# Designing a minibinder for an SRPBCC family protein

Target, an SRPBCC family protein from Flavobacteriaceae: MKYTTEIVVHIPLNDFIKKLNHAENMKHWQRGLLGHEFIHGTPGDIGSKMKLKYQMGKRQMELVETITHKKLPYEFHMMYDAKGMQNIQENYFEETPEGHTKWTSISEFIPSSFMLRMMTLLMPGTFKKQSKQYMQDFKNFAEKGISVSHEKT

Starting binder: MSDERRRRIRELISLVRGLLEALDFLDDVLDSDDEELFDEPIEGFEHLLEGLAALIPEFGGDGDPDEIREVEDMLEDVRRKLRRLKERRRRR

Modelled complex:
């Protein structure tokens, strides 16, 4: 199950990349993030792995992020492995004529469990909407300093 | 014929069990602050429930009564979980 989302963030490309390419900023735009831990390779390098833990309502979820491609400031791709689901994430960035950043995200979910296969078939729009919300939360953080860590879980 | 129907009943039980697991997962993880997040799942799973329930009469004459009862009980559990999700949506 695959879709594209786009957003324009009203900051210059180099400032955008500075904020995005800093792991300590993730708590400000990734709701429910409990923590992150580098577990393989050199942080930030292609092939490096990071464990992410989230509180999602009543459940805690664990993901492993692998950086699969990095050509900053234009491209940054990763793969996320969770129990029963893989997500392939391709990110592209370009400057707009106004000097802002257009962020294009291509997301593909590959379920391996029956439950998750049913969810990707029956509710694909919910996945896309959640992806847009993460991008909007990053925009709010990057433009205005608004952090999701100030909100109740 | 009878063996094939029993295999189909067991496949139906397996499908309904997966449906119950998916609804429990959604009830645990859906953010109750956004009503729109509930609409698509509720619609999709209701249509699936209706389709599965329509298969039960095909087993009523020759099927194992215990297995038929199990499927009916599980589908009632599915209906209850869907009602709970609808109530959560309205409370927002």
């Amino acid at each position: 199950m695959k879709y594209t989302t786009e957003i324009v963030v009203h900051i210059p490309l180099n400032d955008f990349i500075k904020k995005l390419n800093h792991a300590e900023n993730m708590k400000h735009w990734q709701r429910g993030l409990l923590g992150h831990e580098f577990i393989h390779g050199t942080p930030g390098d292609i092939g490096s792995k990071m464990k992410l833990k989230y509180q999602m309502g009543k459940r805690q979820m664990e993901l492993v992020e692998t950086i699969t491609h990095k050509k900053l400031p234009y491209e940054f791709h990763m793969m996320y492995d969770a129990k029963g689901m893989q997500n392939i994430q391709e990110n592209y960035f370009e400057e707009t004529p106004e000097g802002h950043t257009k962020w294009t995200s291509i997301s593909e979910f590959i379920p391996s469990s029956f439950m998750l296969r049913m969810m990707t078939l029956l509710m694909p729009g919910t996945f896309k909407k959640q992806s847009k919300q993460y991008m909007q939360d990053f925009k709010n953080f990057a433009e205005k300093g608004i952090s999701v860590s100030h909100e109740k879980t | 014929m009878s063996d094939e129907r029993r295999r189909r009943i067991r496949e139906l039980i397996s499908l309904v069990r997966g449906l119950l697991e998916a609804l429990d997962f959604l009830d645990d993880v859906l953010d109750s602050d956004d009503e729109e997040l509930f609409d698509e799942p509720i619609e999709g799973f209701e249509h699936l429930l209706e389709g599965l329930a329509a298969l039960i009469p095909e087993f009523g004459g020759d099927g194992d009564p215990d297995e038929i009862r199990e499927v009916e009980d599980m589908l009632e559990d599915v209906r209850r979980k869907l009602r709970r999700l609808k109530e959560r949506r309205r409370r927002r």

All structures and outcomes here are computed, not measured.

## Design 1

What does L26I + D34E do to the starting binder?

Prediction: Binding is expected to stay about the same, so the starting binder stands. I26 lies against target M119 and M123 as leucine did. Loop residue 34 gives up its salt bridge to target K129, which suggests that this pairing is dispensable.

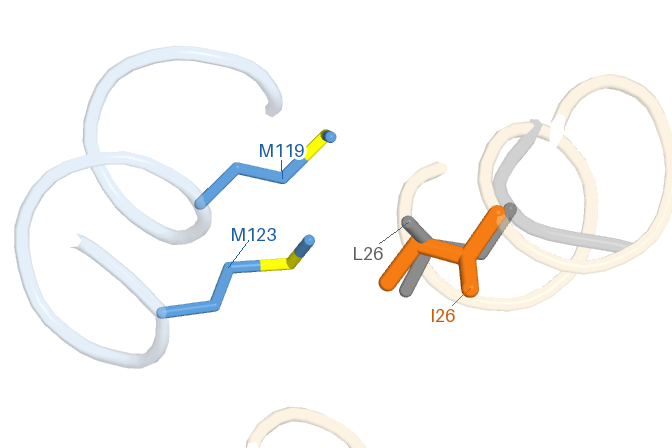
L26I beside target M119 and M123, with the old side chain gray, the new one orange and target residues blue. Each close-up shows one of several predicted models, with close polar atoms joined by dashes; the text follows the consensus of the predictions, so the two can differ.

## Design 2

How does F25M + D34Q compare with the starting binder?

Prediction: It is predicted to bind worse and is dropped. In helix 1, F25 rests on target R59, M61, M115 and M119; methionine trades M61 for L116. Binder residues 34 and 36 both lose salt bridges to target K129. Since design 1 tolerates losing the bridge from 34, the missing aromatic ring is the likelier cause.

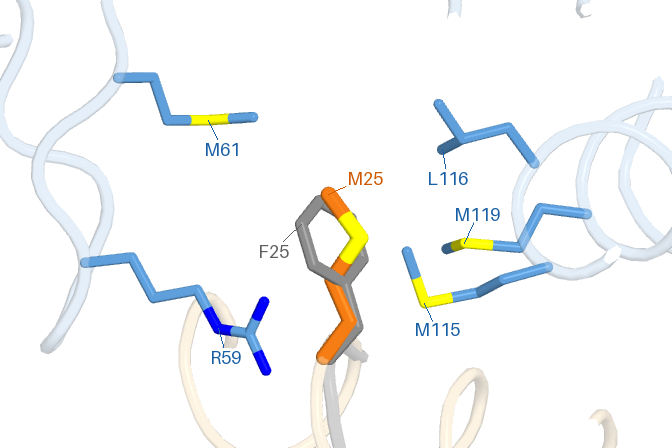
F25M with target R59, M61, M115, L116 and M119.

## Design 3

What happens with G18A + L37F?

Prediction: The pair is expected to help, making this the best design so far. In helix 1, A18 settles against target F114 and M118, which glycine only grazed. In helix 2, F37 extends leucine's contact with target K129 to T126 and Q130. Binder F45 and L48 also gain contact with target M118. Fuller packing plausibly explains the gain.

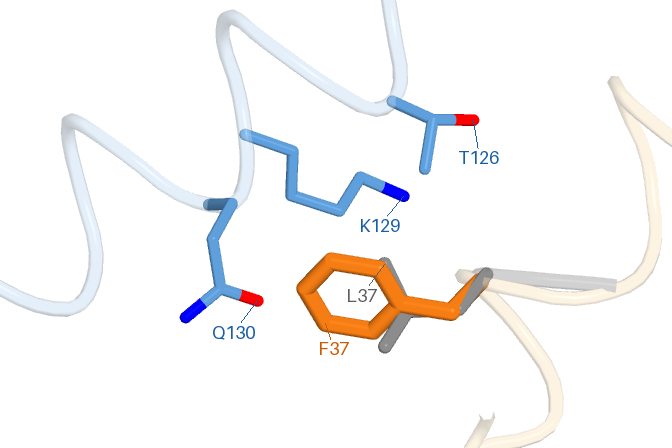
L37F with target T126, K129 and Q130.

## Design 4

What comes of adding L19A + V29I to design 3?

Prediction: The result is predicted to bind better, and both replacements are carried forward in the best design so far. In helix 1, A19 still meets target M118, and I29 still meets target M56 and R59. Isoleucine may fill its site more snugly, but the unchanged partners do not explain the improvement.

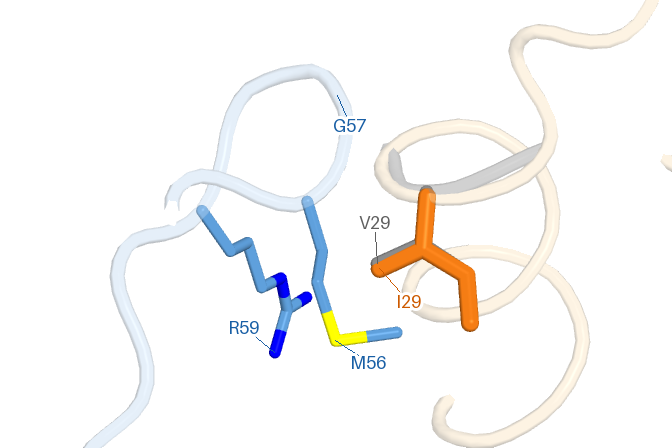
V29I with target M56, G57 and R59.

## Design 5

Does G44S + D77E change anything relative to design 4?

Prediction: Little change is expected, and neither replacement is kept. S44 in helix 2 touches target L122 and hydrogen-bonds to its backbone, but binder L48 loses contact with L122, perhaps offsetting this. Position 77 in helix 3 has no lasting target contact.

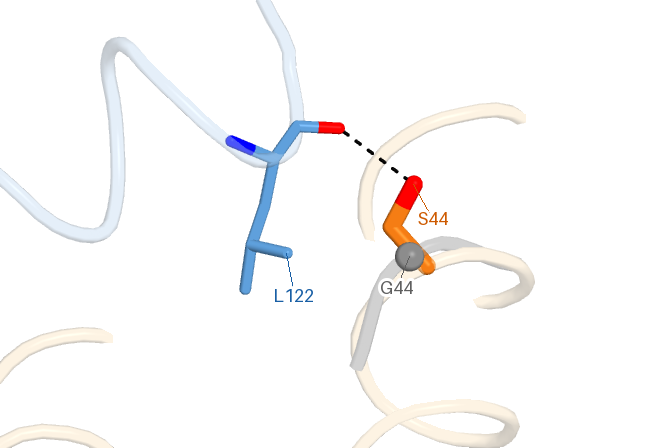
G44S beside target L122.

## Design 6

How does E21M + L48W fare?

Prediction: Predicted binding is about level with design 4, which stays. M21 touches target M115 as glutamate did, and W48 covers target M118 and L122 as leucine did. The added hydrophobic bulk finds no new partners, and binder A22 loses contact with target M115.

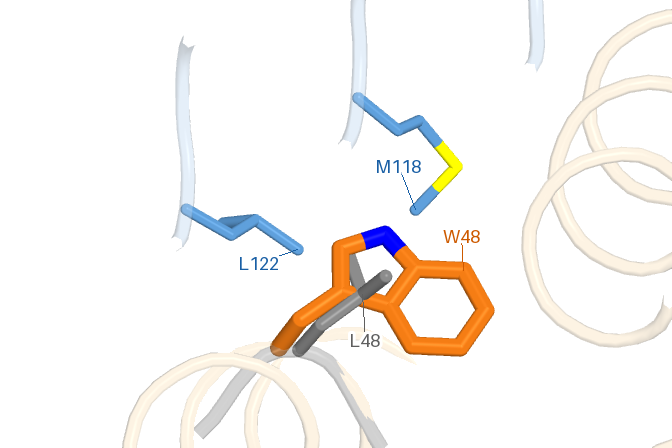
L48W with target M118 and L122.

## Design 7

What is the effect of I9A + K86E?

Prediction: The pair is expected to be neutral and is left behind. Neither position, in helices 1 and 3 respectively, steadily touches the target before or after, which probably explains the tolerance.

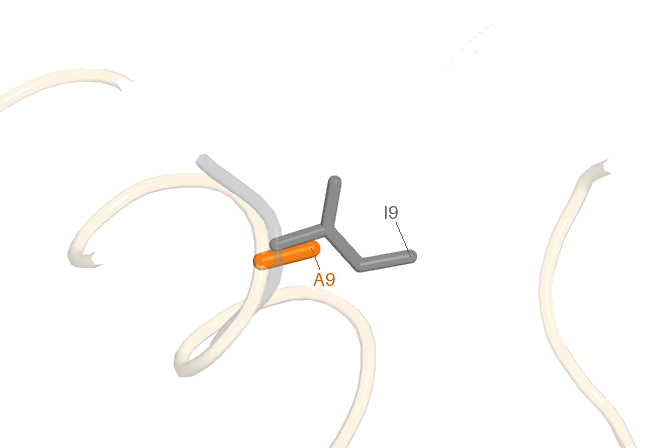
I9A, with no target residue near enough to draw.

## Design 8

What follows from E40D + F45E in helix 2?

Prediction: This is expected to hurt greatly, with no reliable binding arrangement found; design 4 stays. E40 normally lies along target M123, P124 and G125, hydrogen-bonding to the G125 and T126 backbone and to T126 itself. Aspartate may be too short for that. Meanwhile, E45 puts charge where a ring covered hydrophobic target M118 and L122. Either could be responsible.

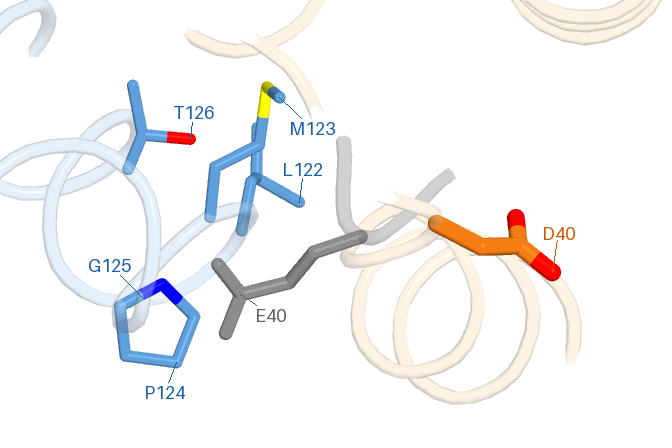
E40D with target L122 through T126.

## Design 9

Where does D31L + F37L leave the binder?

Prediction: Predicted binding hardly moves, so design 4 remains. Loop residue 31 only brushes target G57 either way. Back as leucine, residue 37 keeps target K129 but loses T126 and Q130. The ring therefore seems optional here, hinting that A18 contributes to the gain in design 3.

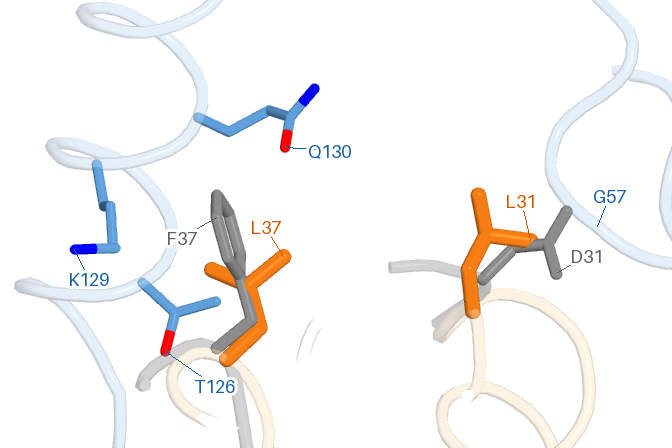
F37L and D31L with target G57, T126, K129 and Q130.

## Design 10

How does the binder respond to D28T + F45L?

Prediction: It is predicted to bind far worse, with no dependable placement, and is discarded. D28 in helix 1 normally forms a salt bridge with target R59 and a backbone-to-backbone hydrogen bond with K58. Threonine lacks the charge, and L45 offers target M118 and L122 less surface than phenylalanine. The two effects cannot be separated.

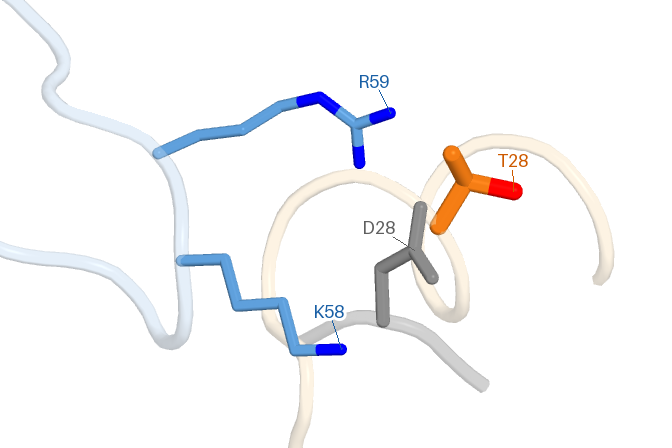
D28T with target K58 and R59.

## Design 11

What about A22V + D28Q?

Prediction: These are expected to hurt and are not adopted. Q28 keeps the backbone bond to target K58, but a neutral hydrogen bond takes the place of the salt bridge to R59. V22 adds target M118 to alanine's M115 and M119 contacts, while binder L26 loses target M119 and binder L48 loses target L122. Lost charge, crowding or both may be at work.

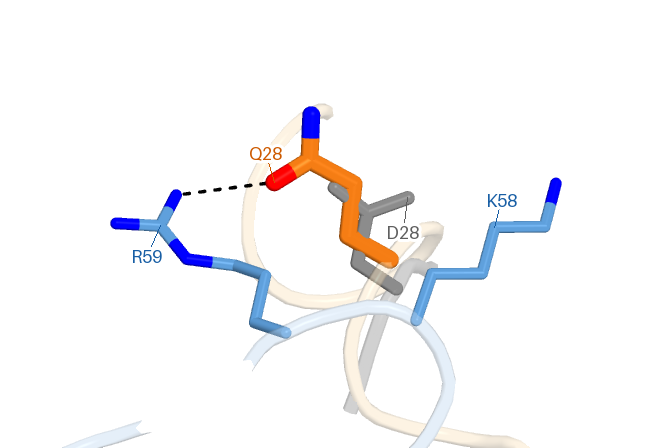
D28Q with target K58 and R59.

## Design 12

What does F25D + F45V do?

Prediction: Far worse binding is predicted, with no trustworthy complex, so design 4 holds. Aspartate brings charge to F25's site among target M61, M115 and M119, which nearby R59 may not compensate for. Valine probably covers less of target M118 and L122 than F45 does.

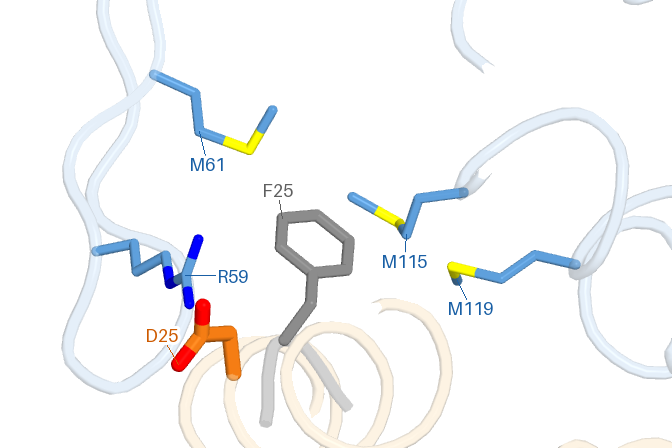
F25D, overlaid on the earlier design's pose, with target R59, M61, M115 and M119.

## Design 13

How does L26K + E40D compare with design 4?

Prediction: It is expected to hurt badly, leaving the binder's placement uncertain, and is set aside. Lysine introduces charge where L26 met hydrophobic target M119 and M123. D40 may again fall short of target G125 and T126, though it never appears alone.

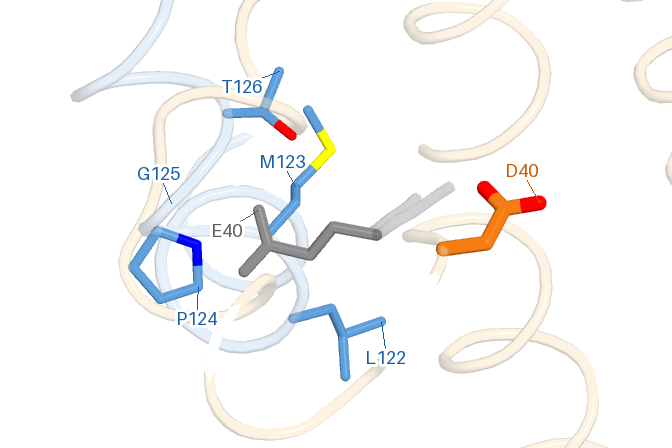
E40D, overlaid on the earlier design's pose, with target L122 through T126.

## Design 14

What results from L15A + E67D?

Prediction: No real change in binding is expected, and design 4 is retained. A15 in helix 1 still touches target F114, so leucine's length appears unnecessary. Position 67 in helix 3 makes no steady target contact.

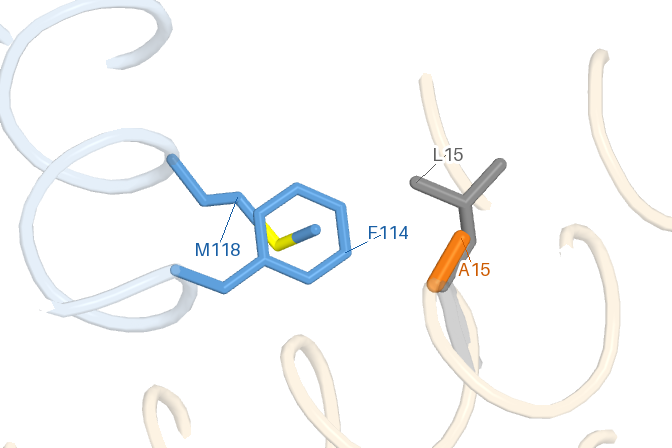
L15A with target F114 and M118.

## Design 15

How does A22K + F37Q turn out?

Prediction: This design is predicted to bind much worse, without a reliable docked structure, and is dropped. Lysine puts a long, charged chain where A22 sat against target M115 and M119. Glutamine makes position 37 polar, where phenylalanine and leucine both packed against target K129. Either change could disrupt the fit.

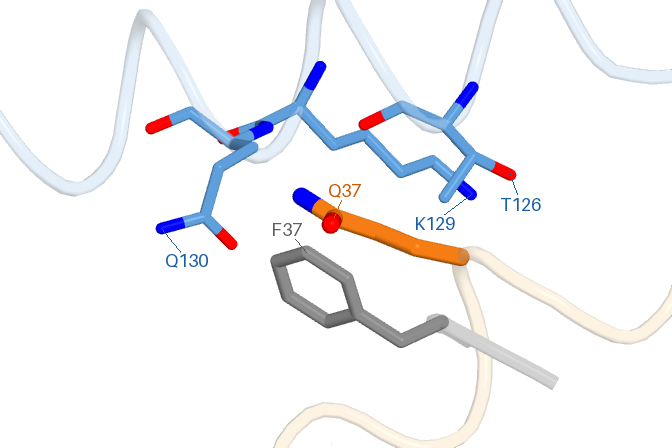
F37Q, overlaid on the earlier design's pose, with target T126, K129 and Q130.

## What the target wants

The best overall is design 4, carrying G18A + L19A + V29I + L37F and predicted to bind better than the start.

Final binder: MSDERRRRIRELISLVRAALEALDFLDDILDSDDEEFFDEPIEGFEHLLEGLAALIPEFGGDGDPDEIREVEDMLEDVRRKLRRLKERRRRR

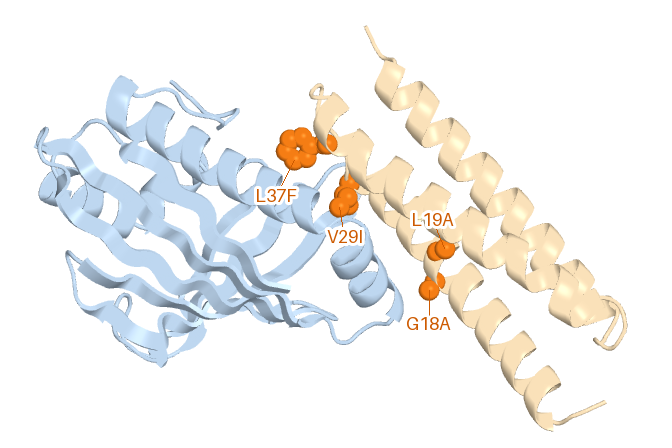
The final complex, with the target pale blue, the binder pale orange and side chains that differ from the start as orange spheres.

The predictions favor hydrophobic coverage of the target's methionine-rich surface around M115, M118, M119 and M123. On the binder, that means aromatic F25 and F45, aliphatic residues at 26 and 29, small alanines at 18, 19 and 22, and phenylalanine or leucine at 37. They also favor D28 paired with target R59, and E40 reaching the backbone of target G125 and T126.

They disfavor charge at binder positions 22, 25, 26 or 45, smaller side chains at 25, 40 or 45, a neutral residue at 28 and a polar one at 37. Because replacements come in pairs, each preference remains an inference.